# Mutating a helical minibinder against an HD domain-containing protein

The target is an HD domain-containing protein from Eubacteriales, and the sequence used here may be one domain of it. The binder is a 71-residue minibinder that meets it with two helices.

Target sequence: MERINKIINSQEYIDWLSKINQSEKNRIFCGHSFSHLLDVARIMYLETLTKGYDYSQELVYSAALLHDIGRSIEYSAGADHAREGAVIAKKLLEDAGFSRHEVDEITLAIANHNAKDTSHTLSQLLQFADKKSRNCFLCSAQAQCNWKQQDKNMEVTL

Starting binder: WDEVVRRLDEALDSASDALEAAEQTRDEEGETPEINDIIRRLQNILMPLYNAYHIARRKEREARRAAGLPQ

Backbone model:
């Protein structure tokens, strides 16, 4: 995973994370720390292996570690973080030497990670892992959370 | 399976080229309902193409393993 490690160690990526963390310092709901992104990546790849999908670890981790990068613009400018995140991610991935198909599929997954009824398997995996990464049973804001009760993670399953 | 993978790879290239052209047109000439609709439809076309491509690649890899060919 040399290429994605090049991105996450870059000053540009660290700066985007710092902006997100600063904007979320008073947030009572689920945050978007690097620890969260890494949990998403691990769950996403575990599911990839369990289901036998043909995705490399680097492709899966790249989608997970980049999927919320657009929140930095959403907090500052009110833009849609999935669409804007896909634009930012495209540049980072191209500069790190990802192939066209890799860039296009990762950015498609990022752009659609909040979309309902996506048919794209990688987007579905990302959505699944993003939801499963949350420890709702420990959340102090659980009662105020707008998730359906059946969707909240009240047990350890992954 | 190698021919199916090759043909799907070509289809992905063509659809991606069309999407890039549509996005460039939107960026240069401005958003319209028509260009936004075309972009949305192309994205929806790419989704099942990627799914099929990955299925075909898995089958090609399995066929090579069964024949003792390099992975």
């Amino acid at each position: 995973m040399e290429r994605i490690n090049k991105i996450i160690n870059s000053q540009e990526y660290i700066d985007w994370l710092s902006k997100i963390n600063q904007s979320e310092k008073n947030r009572i709901f689920c945050g978007h720390s690097f620890s969260h992104l890494l949990d998403v990546a691990r769950i996403m790849y575990l599911e990839t292996l369990t289901k036998g999908y043909d995705y490399s670890q680097e492709l899966v981790y790249s989608a997970a570690l980049l999927h919320d990068i657009g929140r930095s613009i959403e907090y500052s400018a009110g833009a849609d973080h999935a669409r804007e995140g896909a634009v930012i991610a495209k540049k980072l991935l191209e500069d790190a030497g990802f192939s066209r198909h890799e860039v296009d599929e990762i950015t498609l997954a990022i752009a659609n990670h909040n979309a309902k009824d996506t048919s794209h398997t990688l987007s579905q995996l990302l959505q699944f892992a993003d939801k499963k990464s949350r420890n709702c049973f420990l959340c102090s804001a659980q009662a105020q959370c707008n998730w359906k009760q059946q969707d909240k993670n009240m047990e350890v399953t992954l | 399976w190698d021919e199916v993978v090759r043909r799907l790879d070509e289809a992905l290239d063509s659809a991606s080229d069309a999407l890039e052209a549509a996005e460039q047109t939107r960026d240069e000439e401005g958003e319209t309902p028509e260009i936004n609709d075309i972009i949305r439809r192309l994205q929806n076309i790419l989704m099942p193409l990627y799914n099929a491509y990955h299925i075909a690649r898995r089958k090609e890899r399995e066929a090579r393993r069964a024949a003792g060919l390099p992975q």

The site on the target includes a helical stretch carrying Arg100, His101, Asp104, Glu105 and Leu108, along with loops around Asp54 and His120. Binder helix 1 lies by target Arg100 and His101, while helix 2 runs past Glu105 and Leu108 to reach both loops.

All structures and binding outcomes here are computed, and none is measured. Each variant is built on and compared with the parent, meaning the best design up to that point.

## L12I + D13R + D17R

According to the prediction, this variant binds the target worse than the parent. In helix 1 of the parent, Leu12 rests against target His101, Asp13 hydrogen-bonds to the same histidine, and Asp17 forms a salt bridge with target Arg100. The variant cannot be placed reliably on the target. Putting arginines beside Arg100 plausibly turns attraction into repulsion, though the three mutations are not separated. The parent stays.

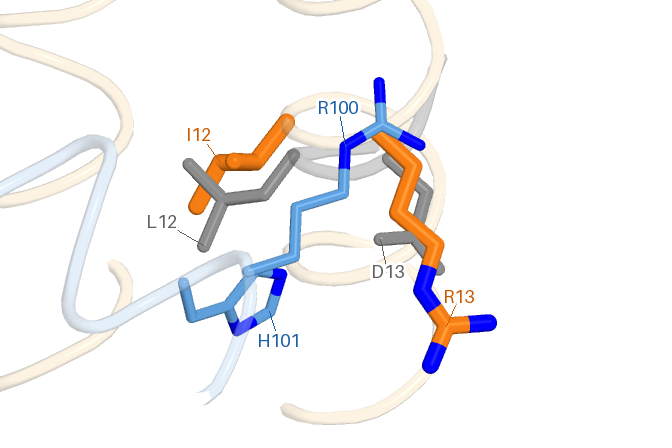
D13R and L12I near target Arg100 and His101, with old side chains in gray, new ones in orange and target residues in blue. Dashes in these pictures mark polar contacts in a single prediction; a bond that most other predictions lack is treated as absent in the text.

## D17N

Basically, D17N leaves predicted binding where it was. The binder's salt bridge to target Arg100 becomes a hydrogen bond from Asn17. A neutral amide can still accept a hydrogen bond from arginine, so the charge at this position appears dispensable while a polar contact survives. With no gain, Asp17 is kept.

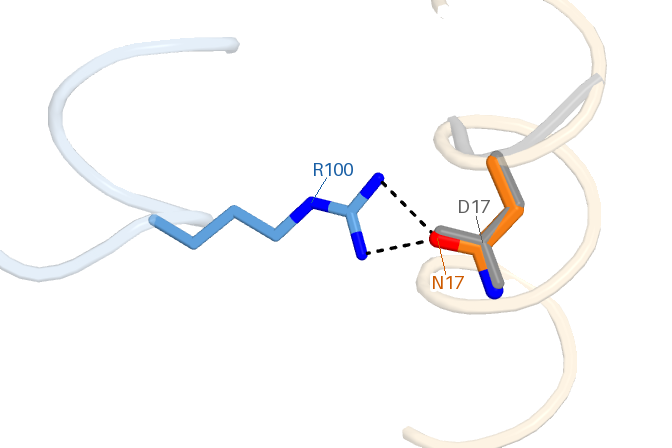
D17N beside target Arg100.

## S16Q + L46I + Y50N

Once these mutations are introduced, the modelled interaction with the target weakens. In the parent, Ser16 hydrogen-bonds to target Asp104, Leu46 grazes target Leu108, and Tyr50 lies against target Glu105 and Leu108. No dependable complex emerges for the variant. Glutamine may be too long for the serine's place, and asparagine too short to cover the tyrosine's, but neither can be singled out. All three are dropped.

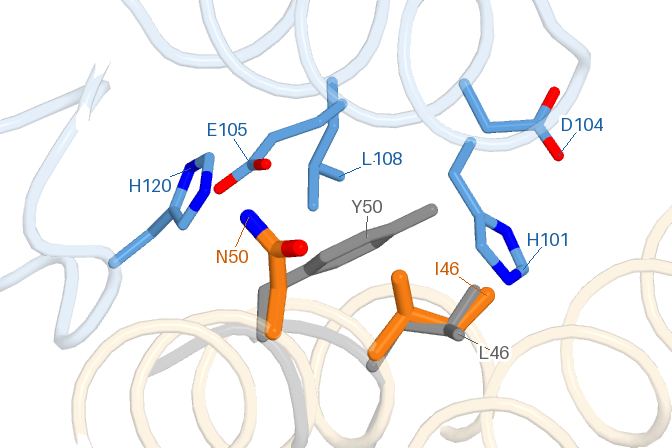
Y50N and L46I, laid onto the parent's pose, with target His101, Asp104, Glu105, Leu108 and His120.

## L12M + H54N + R58K

Predicted affinity for this variant goes down. In the parent, Leu12 touches target His101, and Arg58 only skims target Gly52 and Asp54. Binder His54 does more, hydrogen-bonding to the backbone of target Asp54 and to Glu105 while resting on Tyr55. The variant's position is uncertain. A shorter asparagine failing to span those partners is a reasonable but untested explanation, and the parent is retained.

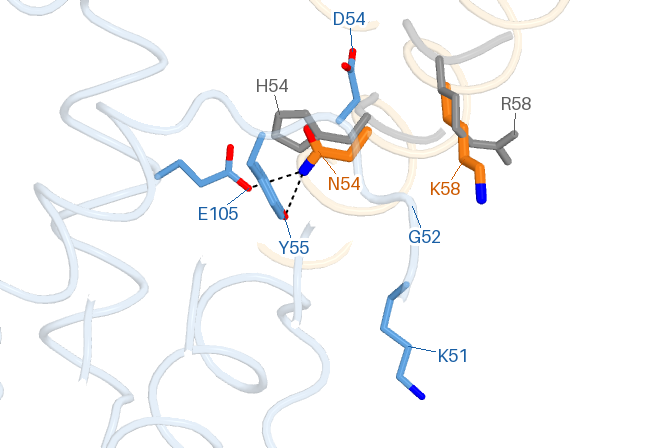
H54N and R58K with target Lys51, Gly52, Asp54, Tyr55 and Glu105.

## D17Q + L46W + Y50R

The prediction has this variant binding worse than the parent. It gives up the binder's Asp17 salt bridge to target Arg100 and replaces Leu46 and Tyr50, both near target Leu108. The resulting complex is too uncertain to interpret. Since D17N was tolerated, suspicion falls more on the bulky tryptophan or on a charged arginine beside the hydrophobic leucine. None of the mutations is kept.

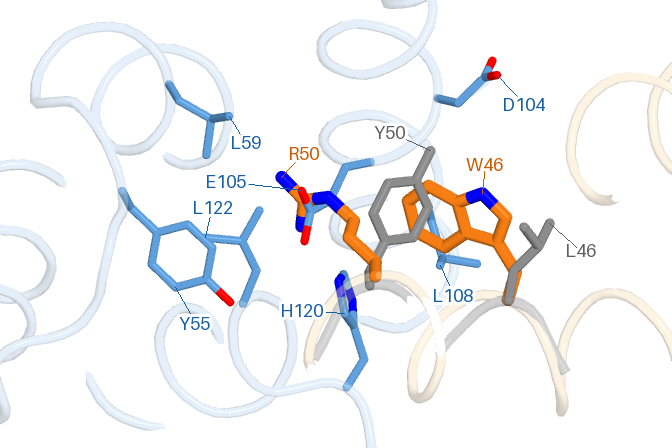
Y50R and L46W, laid onto the parent's pose, with target Tyr55, Leu59, Asp104, Glu105, Leu108, His120 and Leu122.

## M47H

M47H pushes predicted binding downward. Binder Met47, in helix 2, nestles among target Leu108, Asn112 and His120, and with histidine there the model finds no convincing binding arrangement. Methionine is flexible and largely nonpolar, so it probably conforms to this spot in a way that a rigid, polar ring cannot. Met47 stays.

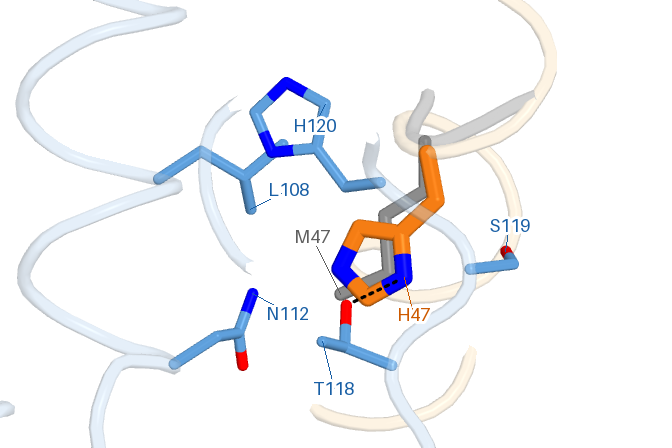
M47H among target Leu108, Asn112, Thr118, Ser119 and His120.

## L46F + H54Y + R57W

With these mutations in place, the computed interaction weakens. All three put larger aromatic side chains on helix 2. They replace binder Leu46 at the edge of target Leu108, His54 with its hydrogen bonds, and Arg57, which forms a salt bridge with target Asp54. The variant has no trustworthy placement. Crowding and the lost charge pair could both contribute, and the parent is unchanged.

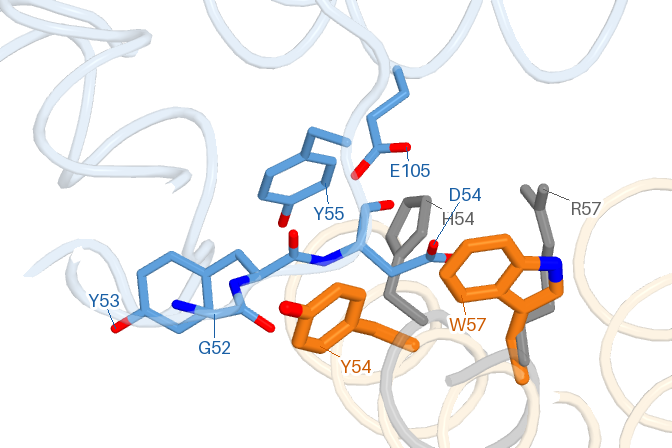
H54Y and R57W, laid onto the parent's pose, with target Gly52, Tyr53, Asp54, Tyr55 and Glu105.

## D13E

Predicted affinity for the D13E variant stays about the same. Binder Asp13 hydrogen-bonds to target His101, whereas the longer Glu13 only brushes Arg100 and His101. Elsewhere, binder Tyr50 gains contact with target Asp104, and binder Glu20 no longer sits close to that like-charged residue. Either the hydrogen bond is worth little or these shifts offset its loss. Asp13 remains.

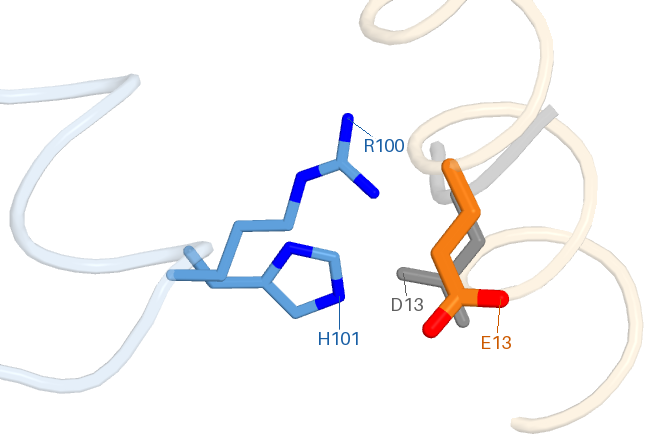
D13E beside target Arg100 and His101.

## P48D

According to the prediction, the P48D variant binds better than the parent. Binder Pro48 hardly reaches target Ser119, but Asp48 hydrogen-bonds to it. Meanwhile binder Tyr50 loses contact with target Leu108. The new bond may help, and so may removing a proline from within helix 2, since proline lacks the backbone NH that a regular helix uses. This variant becomes the parent.

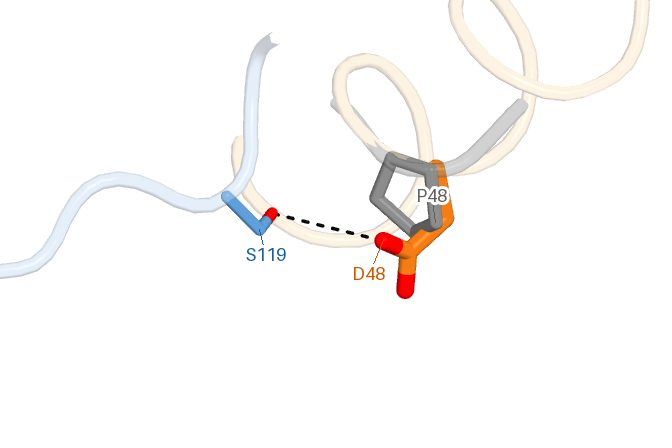
P48D next to target Ser119.

## S16W

Basically, S16W drives expected binding downward. The small binder Ser16 hydrogen-bonds to target Asp104, and the tryptophan variant yields no credible complex. The likely reading is that helix 1 passes too close to the target here to admit a large side chain. That also fits the earlier loss with the combination containing S16Q. Ser16 is retained.

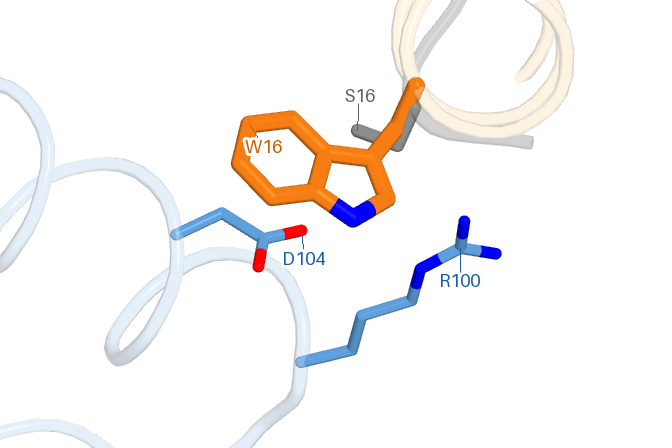
S16W with target Arg100 and Asp104.

## H54Y

Once H54Y is introduced alone, the modelled interaction weakens. Binder His54 links the backbone of target Asp54 to Glu105 and leans on Tyr55, while the tyrosine variant cannot be positioned with confidence. Tyrosine's larger, rigid ring probably cannot present its hydroxyl where histidine places its nitrogens. This mutation could by itself account for the earlier loss with three aromatics, and it is discarded.

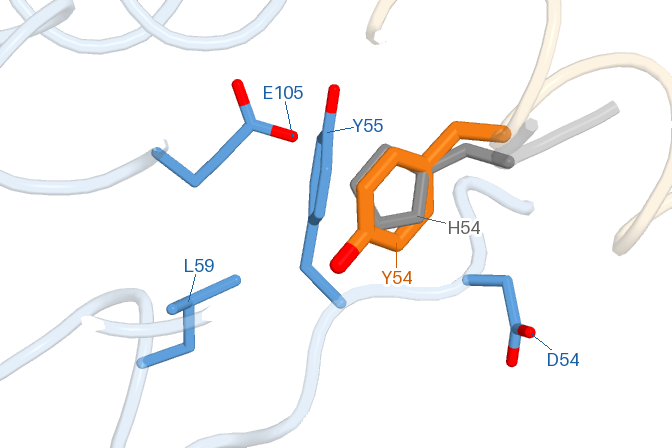
H54Y among target Asp54, Tyr55, Leu59 and Glu105.

## L12I

Predicted affinity for the L12I variant is essentially unchanged. Binder Ile12 sits against target His101 just as leucine does. Binder Tyr50 trades a hydrogen bond to the His101 backbone for one to target Asp104, and rests against both residues. Either aliphatic side chain seems to serve at position 12, which points to the arginines as the likelier problem in the first variant. Leu12 stays.

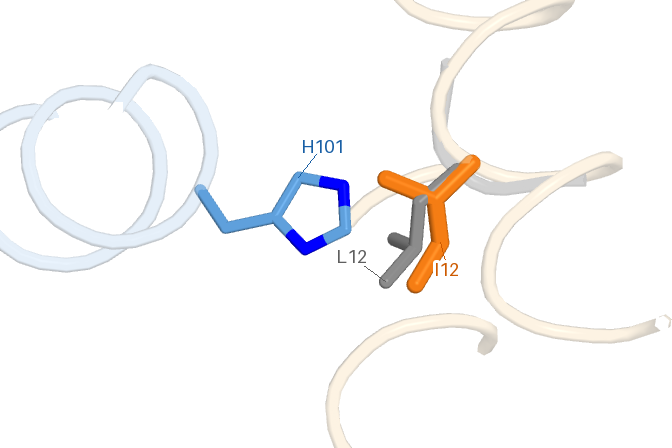
L12I against target His101.

## D48M + H54N + R57N

This variant is predicted to bind far worse than the parent. It replaces binder Asp48, which hydrogen-bonds to target Ser119, His54, which links target Asp54 and Glu105, and Arg57, which pairs with target Asp54. No reliable pose remains. Disturbing polar contacts to both loops at once is a plausible cause. H54N has now appeared in two losses, though never alone. The parent stands.

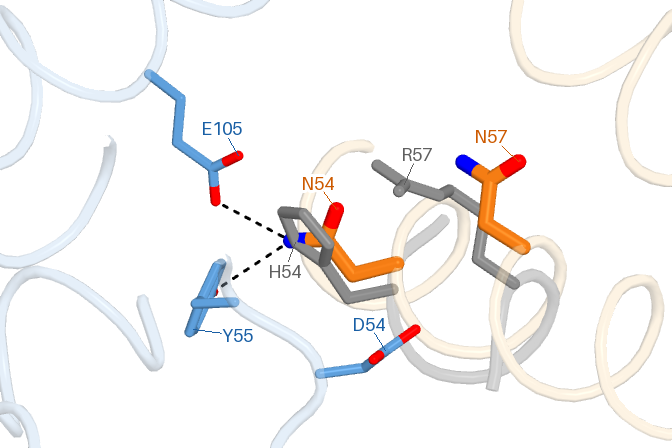
H54N and R57N with target Asp54, Tyr55 and Glu105.

## Y50Q

Y50Q pushes predicted binding upward. Binder Tyr50 lies against target Glu105 and hydrogen-bonds to the His101 backbone. Gln50 keeps the Glu105 contact and hydrogen-bonds to target His120 instead. Binder Leu46 now settles against target Asp104 and Leu108, and Ser16 gains a hydrogen bond to target Arg100, although Asp48 loses its bond to Ser119.

A slimmer side chain may let the helices seat more closely, with an amide that reaches His120 where the shorter asparagine might not. Y50Q is carried forward.

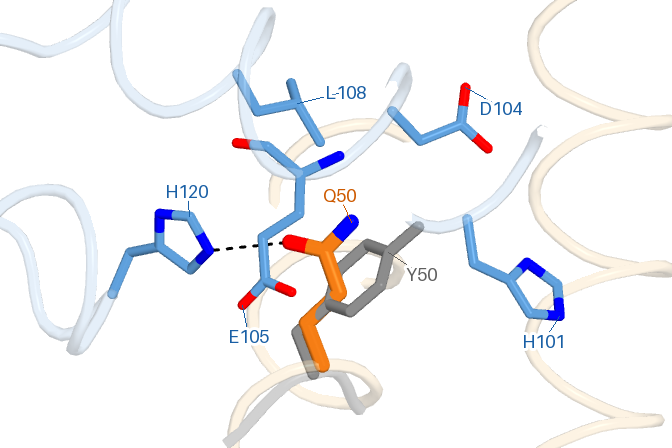
Y50Q with target His101, Asp104, Glu105, Leu108 and His120.

## E20M + Q50M + R61I

Once these mutations are introduced, the computed interaction weakens sharply. Binder Glu20 loses its salt bridge with target Arg100, and Arg61 loses its own with target Asp54, leaving only glancing contacts. Met50 touches target Asp104, Glu105, Leu108 and His120 but gives up the hydrogen bond to His120. Binder Asp48 regains its bond to target Ser119.

Broader nonpolar contact apparently does not repay the lost polar pairings on this charged surface, though each mutation's share is unknown. The parent is kept.

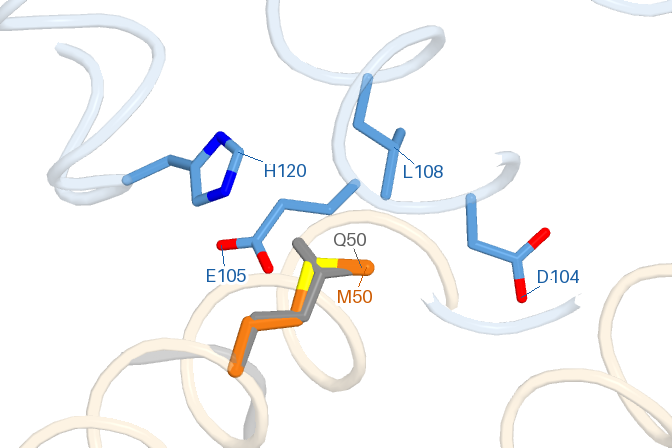
Q50M among target Asp104, Glu105, Leu108 and His120.

## I38V + Q43E + H54R

Predicted affinity for this variant goes up. Binder Glu43 keeps the glutamine's contact with target Leu108 and adds a salt bridge to target Arg83. Binder Arg54 preserves the histidine's hydrogen bond to the Asp54 backbone and its contact with Tyr55, and now forms salt bridges with both target Asp54 and Glu105. Binder position 38 has no steady target contact before or after.

Long, flexible and positive, arginine seems to suit this acidic patch as asparagine and tyrosine would not. The gain cannot be assigned to one mutation, however, and all three pass into the new parent.

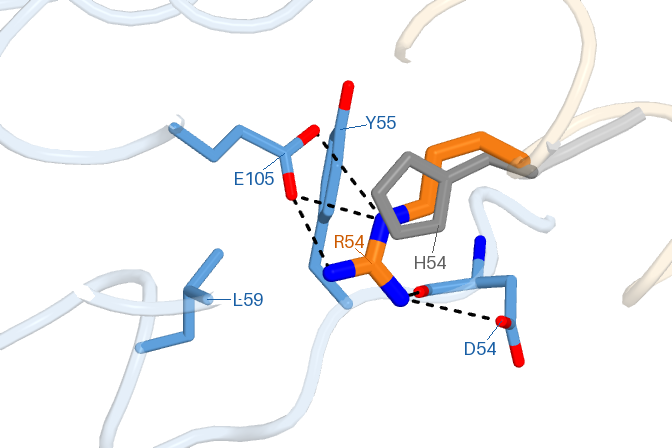
H54R among target Asp54, Tyr55, Leu59 and Glu105.

## L46F

According to the prediction, the L46F variant binds far worse than the parent. Binder Leu46 now fits against target Asp104 and Leu108, and phenylalanine leaves the complex without a dependable pose. The space probably cannot take a rigid aromatic ring. Earlier combinations with isoleucine, tryptophan or phenylalanine here also lost ground, but this variant isolates the position. Leu46 is retained.

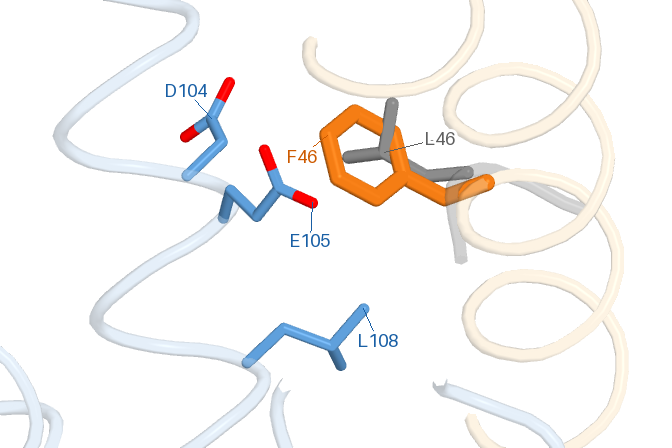
L46F with target Asp104, Glu105 and Leu108.

## D2E + D13W + E60R

Basically, this combination moves predicted binding upward. In the parent, Asp13 has a salt bridge with target Arg100 and a hydrogen bond to His101. Trp13 instead lies against both residues, and binder Ser16 loses some contact with Arg100. Binder positions 2 and 60 make no steady target contact in either form.

An indole can lie favorably against arginine and histidine side chains, which makes D13W the natural candidate. It is not tested alone, though, and the other mutations could act through helix stability or overall charge. All three are kept.

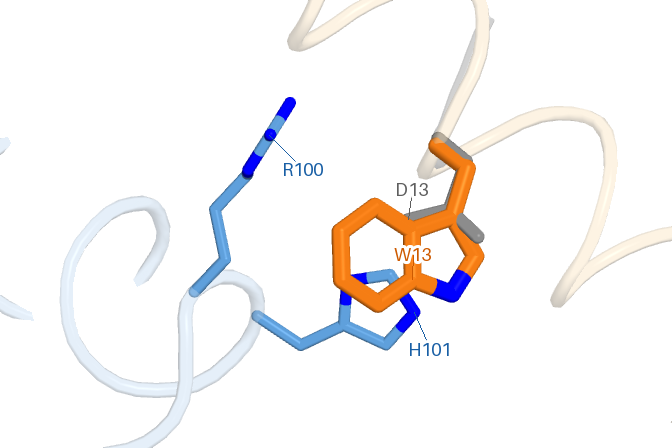
D13W against target Arg100 and His101.

## The final design

The last variant is the best overall, with a confidently modelled interface and predicted binding far better than the starting design's. It carries D2E + D13W + I38V + Q43E + P48D + Y50Q + H54R + E60R.

Final binder: WEEVVRRLDEALWSASDALEAAEQTRDEEGETPEINDVIRRLENILMDLQNAYRIARRKRREARRAAGLPQ

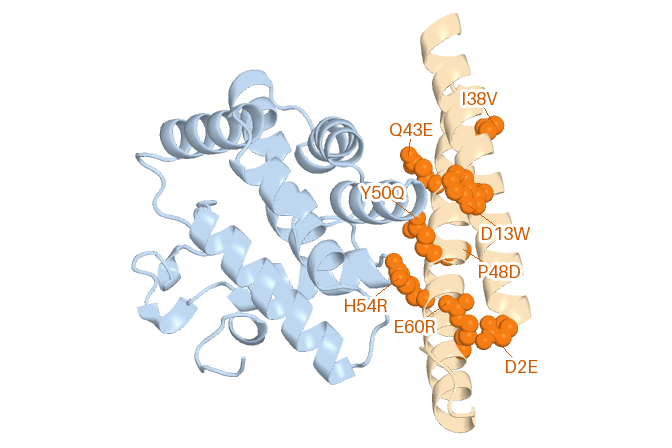
The whole final complex, with the target in pale blue, the binder in pale orange and side chains that differ from the start as orange spheres.

## What the target wants from a binder

Along helix 1, the predictions favor covering target Arg100 and His101. Binder Asp9 hydrogen-bonds to His101, leucine or isoleucine serves at 12, and tryptophan at 13 belongs to the best design. Position 16 favors a small serine facing target Asp104, and position 17 an aspartate or asparagine facing Arg100.

In the middle of helix 2, they favor leucine at 46 and methionine at 47 against target Leu108, with Glu43 reaching target Arg83. Gln50 and Asn51 supply hydrogen bonds to the target loop from Ser119 to Thr121. Aspartate is preferred to proline at 48, perhaps for the helix's sake, since its bond to Ser119 does not persist. Farther along, binder Arg54, Arg57 and Arg61 complement target Asp54, with Arg54 also pairing with Glu105.

The predictions disfavor tryptophan at binder position 16, phenylalanine at 46, histidine at 47 and tyrosine at 54, each tested alone. With less certainty, because the evidence comes from combinations, they also disfavor arginines facing target Arg100 and nonpolar replacements for the binder's salt-bridging and hydrogen-bonding residues at 20, 50 and 61.